Q: The target is a polymerase beta nucleotidyltransferase domain-containing protein from Chloroflexota, possibly just one domain of it: MAAKLPVLPTSEQLQPIAQKFGVRLIVLFGSVARGRIHEESDIDVAVLTERPLTFNKRLKLWSALSPLFRADIDLAILNHANPLFGFRIANEGKVLFEGAPRVWENWKSYAVRYYWDTAKFREDLEKRLARSVERARYAISR

The starting minibinder is: MKLTREQQIRYILLLIGLAQIALKQKDYQLFEAAADALDATIDGEDPKEPVEKFAYLYEQGIGARDNPELRRLYKKLMKLFKESQ

How does it sit?

A: Its first two helices lie along a target helix. Binder I12, I16, L23 and F31 cover a hydrophobic strip of target L125, L129, V133 and I140, while binder D36, D39 and D43 form salt bridges with target R128 or R135. All structures and outcomes here are computed, not measured, with binding predicted from a model's score for the interface.

Q: What do I16E in binder helix 1 and E32Q in helix 2 do?

A: The pair is inferior by the score, so the start remains the baseline, the design each round builds on. I16 rests against target V133, and E32 only grazes target L125 and R128. The variant cannot be placed reliably, but a charge on the hydrophobic strip is a plausible cause.

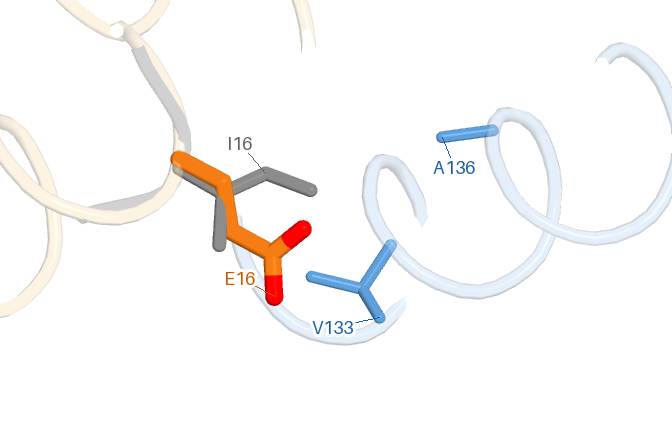
I16E near target V133 and A136, with the variant overlaid on the earlier pose, the old side chain gray, the new one orange and target residues blue. Throughout, dashed lines are the polar contacts of just the one model drawn; the discussion ignores those that don't recur across predictions.

Q: What about Q60L in helix 3, with loop substitutions K26Q, A64Q and R65Q?

A: Together they are predicted to boost binding greatly, and all carry forward. Q26 replaces a like-charge encounter with target R122 by a hydrogen bond. Positions 60 and 64, previously unengaged, extend the interface: L60 lies against target F55 and H80 and makes a backbone hydrogen bond to R58, while Q64 hydrogen-bonds to target H80 and N82 and touches A81 and F85. Position 65 stays free. No single substitution can take the credit.

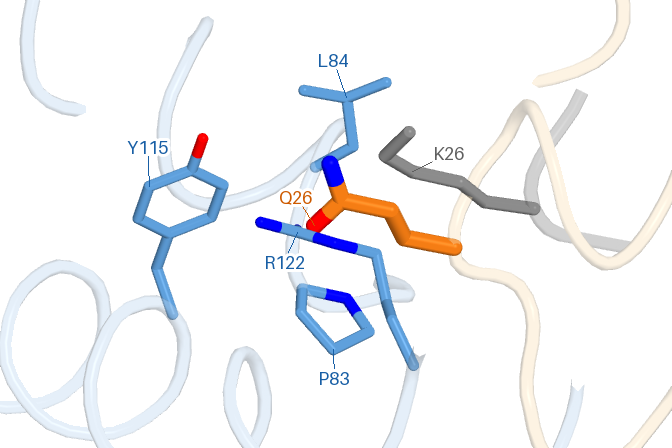
K26Q beside target P83, L84, Y115 and R122.

Q: And D27Y in the first loop, D39Y in helix 2 and E59L in helix 3?

A: That variant is far inferior by the score, and the baseline stays. Y39 keeps the hydrogen bond to target S132 but gives up salt bridges to R128 and R135, which may contribute. Positions 27 and 59 still touch target N82 and F55, respectively.

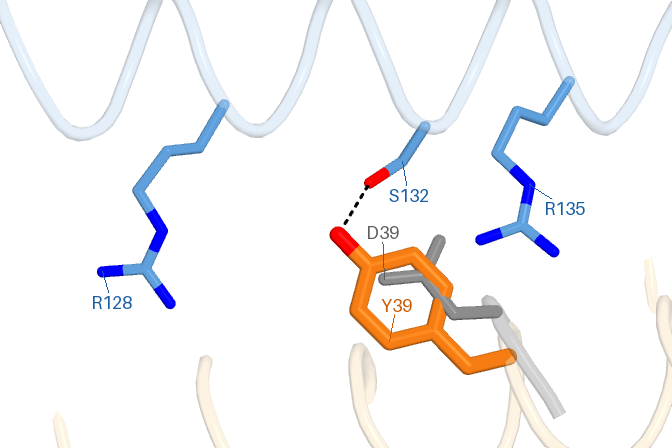
D39Y with target R128, S132 and R135.

Q: How do I62K, in the loop after helix 3, and K76Q in helix 4 fare?

A: They are predicted to boost binding, and both join the baseline. The contacts do not explain why: either residue at 62 only brushes target R58, and neither at 76 has a lasting partner.

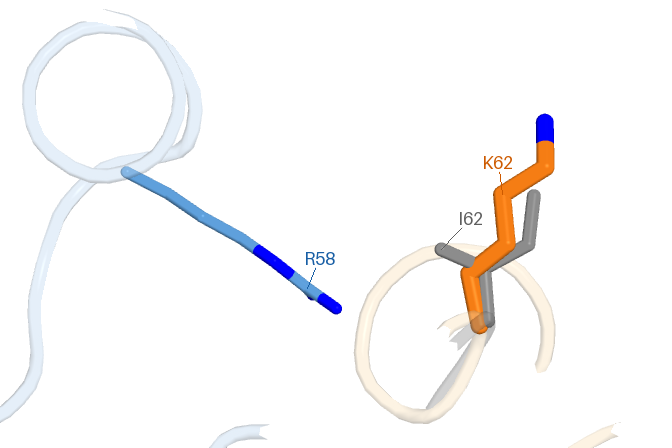
I62K near target R58.

Q: What happens with L60G and Q64D?

A: Predicted binding diminishes sharply, so neither is kept. Glycine loses the leucine's packing against target F55 and H80. D64 still touches target F85 but lacks the hydrogen bonds to H80 and N82, perhaps because aspartate is shorter and has no side-chain donor.

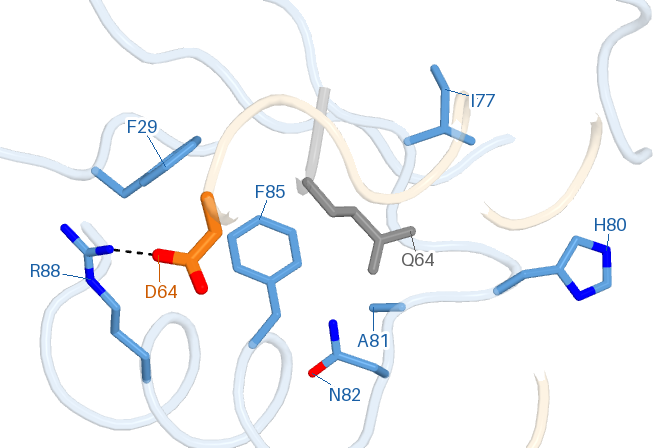
Q64D among target H80, A81, N82 and F85.

Q: Suppose the round brings K24L in helix 1, I42L in helix 2 and loop substitution G63V?

A: The result is far inferior to the baseline by the score. Positions 24 and 42 keep their target neighbours, while V63 presses on target D74 and A76, which glycine only skims. Binder Y56 and E59 lose target F55, suggesting that bulk at 63 displaces helix 3.

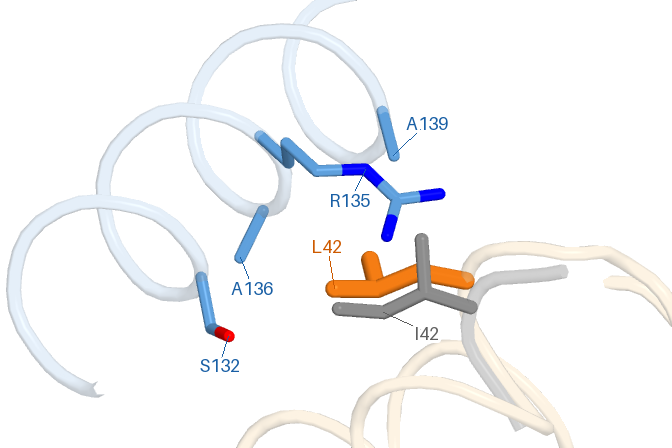
I42L beside target S132, R135 and A136.

Q: What of L23R in helix 1 with K62F?

A: They are predicted to diminish binding greatly and are dropped. R23 retains the packing on target L125 and E126 and adds a salt bridge to E126, and F62 reaches target H80. However, binder Y56, E59 and L60 all leave target F55, a loss that may outweigh those gains.

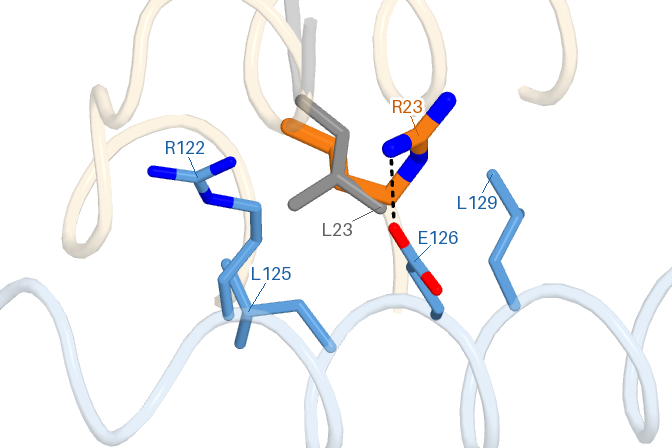
L23R with target R122, L125, E126 and L129.

Q: And R5A in helix 1, A35Y in helix 2 and E59D?

A: By the score, this set is inferior to the baseline. A5 cannot make arginine's hydrogen bonds to the target backbone at A139, I140 and R142, and the shorter D59 loses target F55. Y35 adds a hydrogen bond to target S132, but its bulk may explain why binder D36 and D39 lose their salt bridges to target R128.

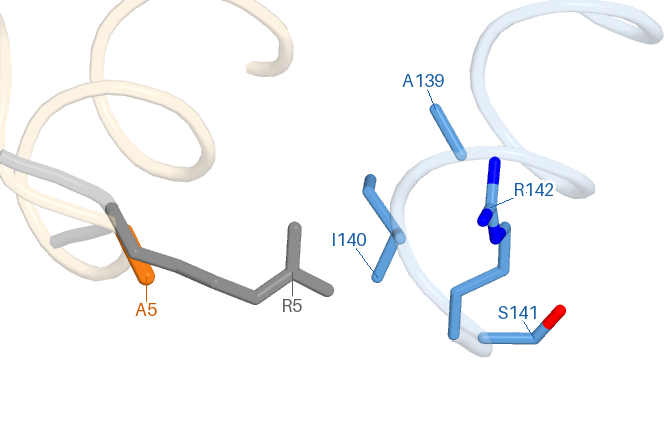
R5A near target A139, I140, S141 and R142.

Q: How about Q25Y in helix 1, Y28Q and A35V in helix 2, and L60W?

A: Binding is predicted to diminish steeply, leaving the baseline in place. Q28 holds target L125 but loses the tyrosine's contacts with P83 and T118. W60 keeps the backbone bond to target R58 yet no longer fits against F55 and H80, so it may be too large. Contacts at 25 and 35 are unchanged.

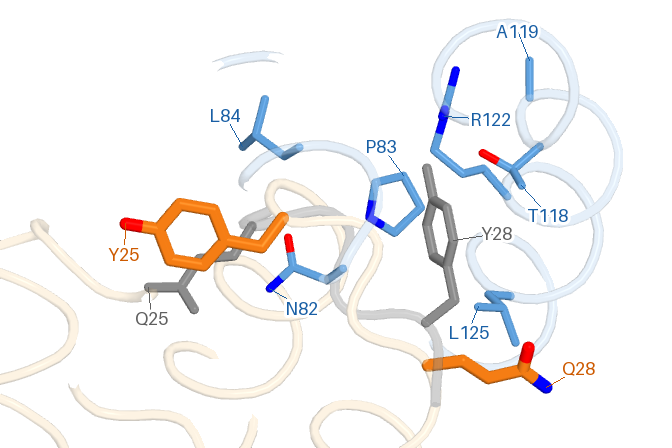
Y28Q and Q25Y around target N82, P83, L84, T118 and L125.

Q: What comes of A35L, loop substitution D66K and L70K in helix 4?

A: This design is superior by the score and becomes the baseline. L35 reaches target L129 as well as R128. Where D66 has no steady partner, K66 forms salt bridges with target D44 and D74, and position 70 stays off the interface. Added packing and matched charges plausibly outweigh the salt bridges that binder D36 and D39 lose with target R128.

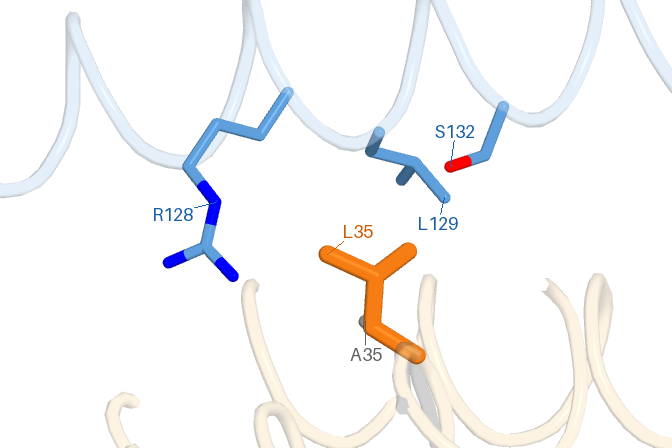
A35L beside target R128, L129 and S132.

Q: What if K24L, Q26L and D39Y come together?

A: They are predicted to diminish binding and are set aside. Positions 24 and 26 keep their partners. Y39 trades the salt bridge with target R135 for packing, and binder L35 loses target R128 and L129, so the ring may disturb how helix 2 sits.

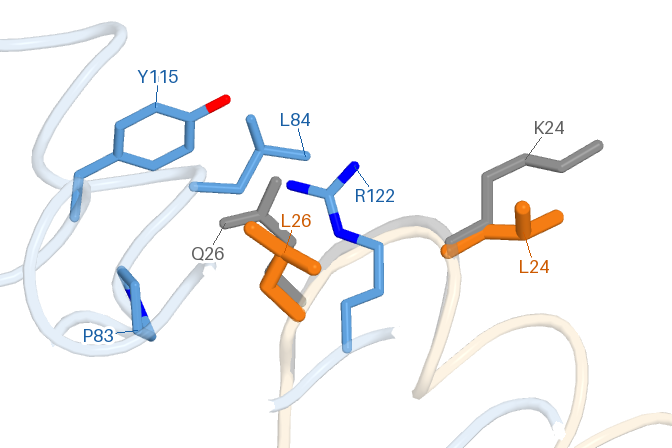
Q26L and K24L near target P83, L84, Y115 and R122.

Q: And Q20H in helix 1 with D39E?

A: The score is about level, and the baseline stands. Either residue at 20 scarcely reaches target L129. E39 keeps the hydrogen bond to target S132 without the salt bridge to R135, suggesting that this bridge is dispensable here.

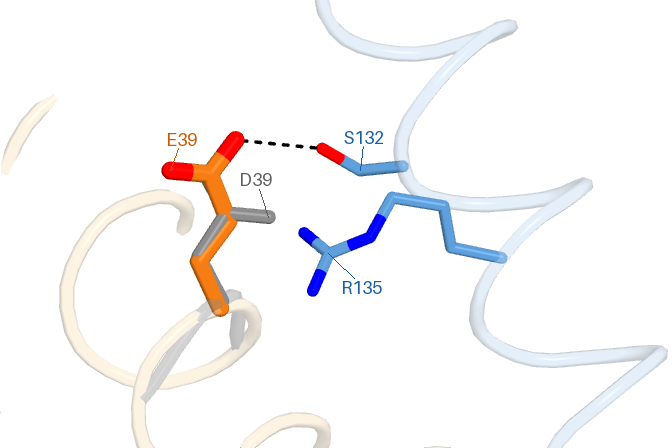
D39E with target S132 and R135.

Q: What do the loop substitutions D27R, G63H, Q64R and Q65D do?

A: They make the design far inferior by the score, and none is retained. In the baseline, D27, Q64 and Q65 all engage target N82, with Q65 now also against L84 and F85. None of the four new residues holds a steady contact, so the loops appear to have let go of this patch.

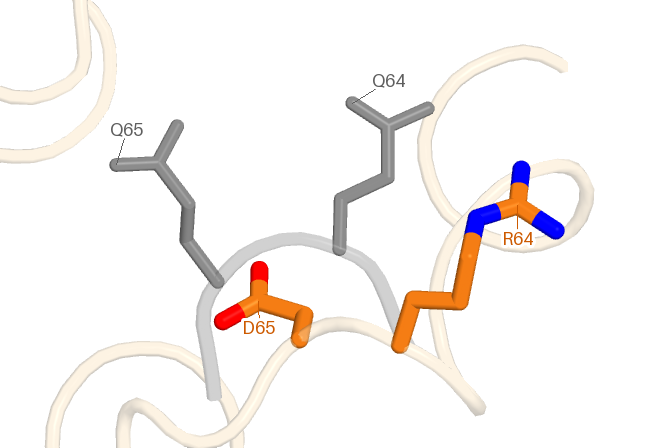
Q64R and Q65D, with the old binder overlaid on the new pose and no target residue near enough to draw.

Q: How does a round of D27T, L35S and E59F turn out?

A: Predicted binding is greatly diminished relative to the baseline. T27 still meets target N82, and F59 keeps target F55 while adding packing on R58. The small, polar S35 loses target L129, and binder Q26 and Y28 lose target Y115 and T118. Those losses may matter, though the contacts do not clearly account for so large a drop.

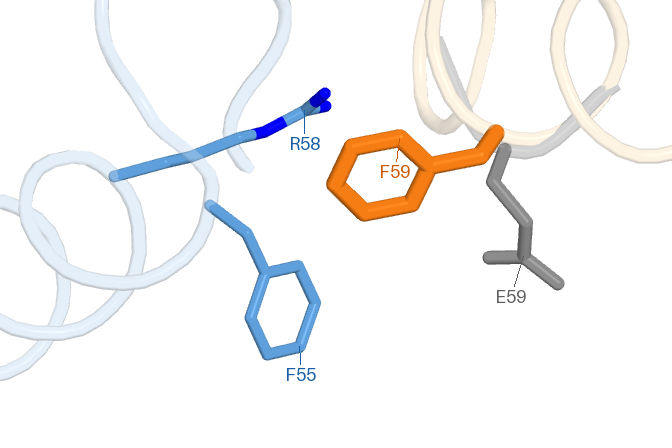
E59F beside target F55 and R58.

Q: What about two tyrosines, Q20Y and Q26Y?

A: Predicted binding is essentially unchanged, so the baseline holds. Y20 stays at the fringe of target L129, and Y26 meets target L84, Y115 and R122 just as glutamine does. Binder L23 and Y28 gain hydrogen bonds to target R122 without evident benefit.

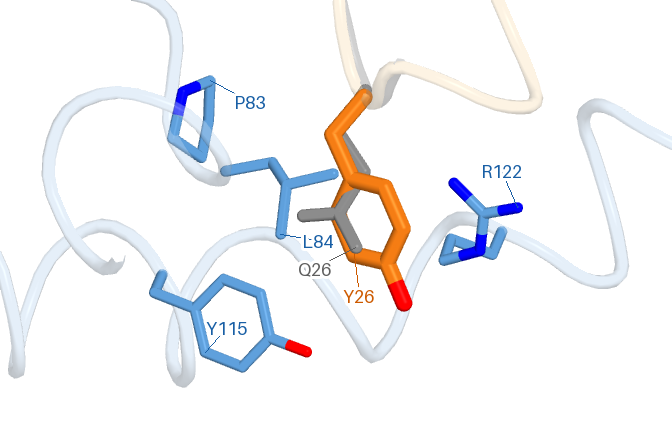
Q26Y among target P83, L84, Y115 and R122.

Q: And Q20H paired with D39N?

A: It is comparable to the baseline by the score and is not adopted. H20 remains peripheral, while N39 hydrogen-bonds to both target S132 and R135. A neutral polar group seems able to stand in for the acid.

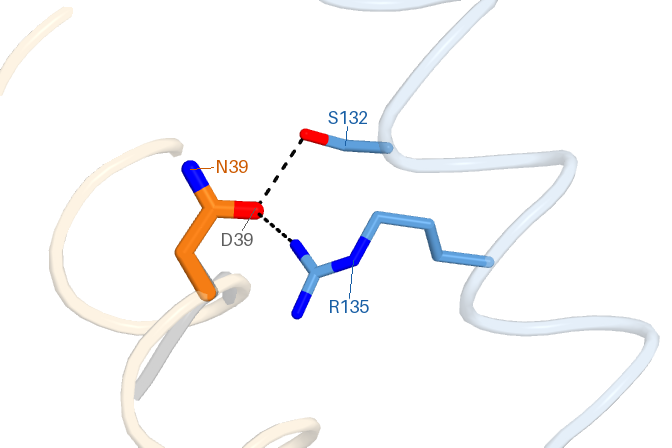
D39N with target S132 and R135.

Q: What follows from Q64M, Q65K and K66E?

A: The trio is far inferior by the score and is discarded. All three positions lose their target contacts. Methionine lacks the amide that bonds to target H80 and N82, K65 no longer holds target N82, L84 or F85, and E66 would be expected to repel target D44 and D74.

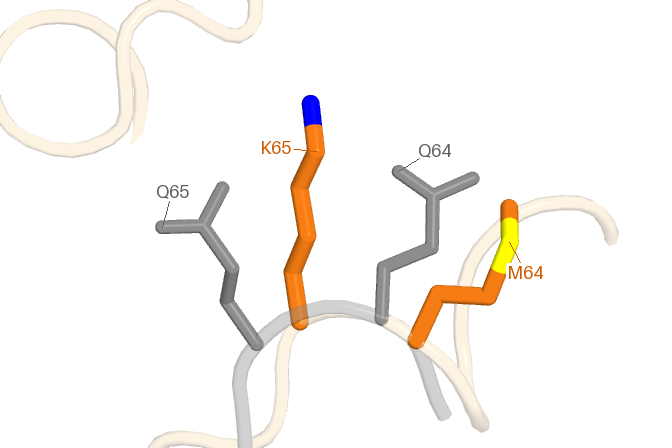
Q64M and Q65K, with the old binder superimposed on the new pose and no target residue within drawing range.

Q: Which design is best overall?

A: The one carrying K26Q, A35L, Q60L, I62K, A64Q, R65Q, D66K, L70K and K76Q. It is far superior to the start by the score, and its interface is predicted with confidence: MKLTREQQIRYILLLIGLAQIALKQQDYQLFEAALDALDATIDGEDPKEPVEKFAYLYELGKGQQKNPEKRRLYKQLMKLFKESQ

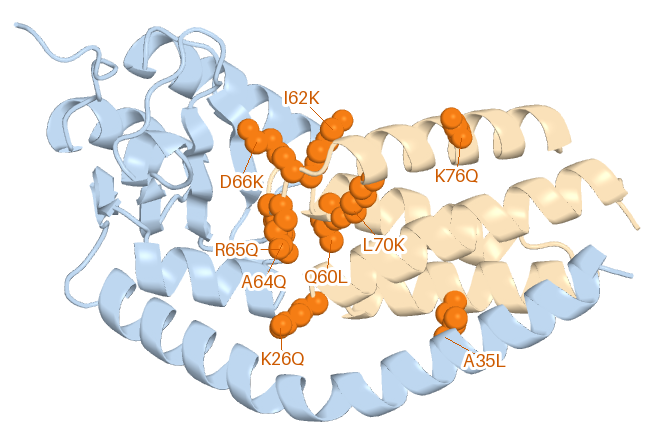
The final complex, with the target pale blue, the binder pale orange and side chains that differ from the start as orange spheres.

Q: What does this target want from a binder?

A: Along the target helix, the predictions favor hydrophobic side chains at binder 12, 16, 23, 31 and 35, with arginine at 5 and tyrosine at 28. Position 39 suits a modestly sized hydrogen-bonding group, charged or not, and 26 accepts glutamine or tyrosine.

They also favor a second grip: leucine at 60 against target F55 and H80, glycine at 63, glutamines at 64 and 65 around target N82, and lysine at 66 facing target D44 and D74.

They disfavor charge at 16, tyrosine at 39, glycine or tryptophan at 60, bulk at 63, acids at 64 to 66, and changes that pull helix 3 off target F55. Because the substitutions come in groups, each single-position preference remains an inference.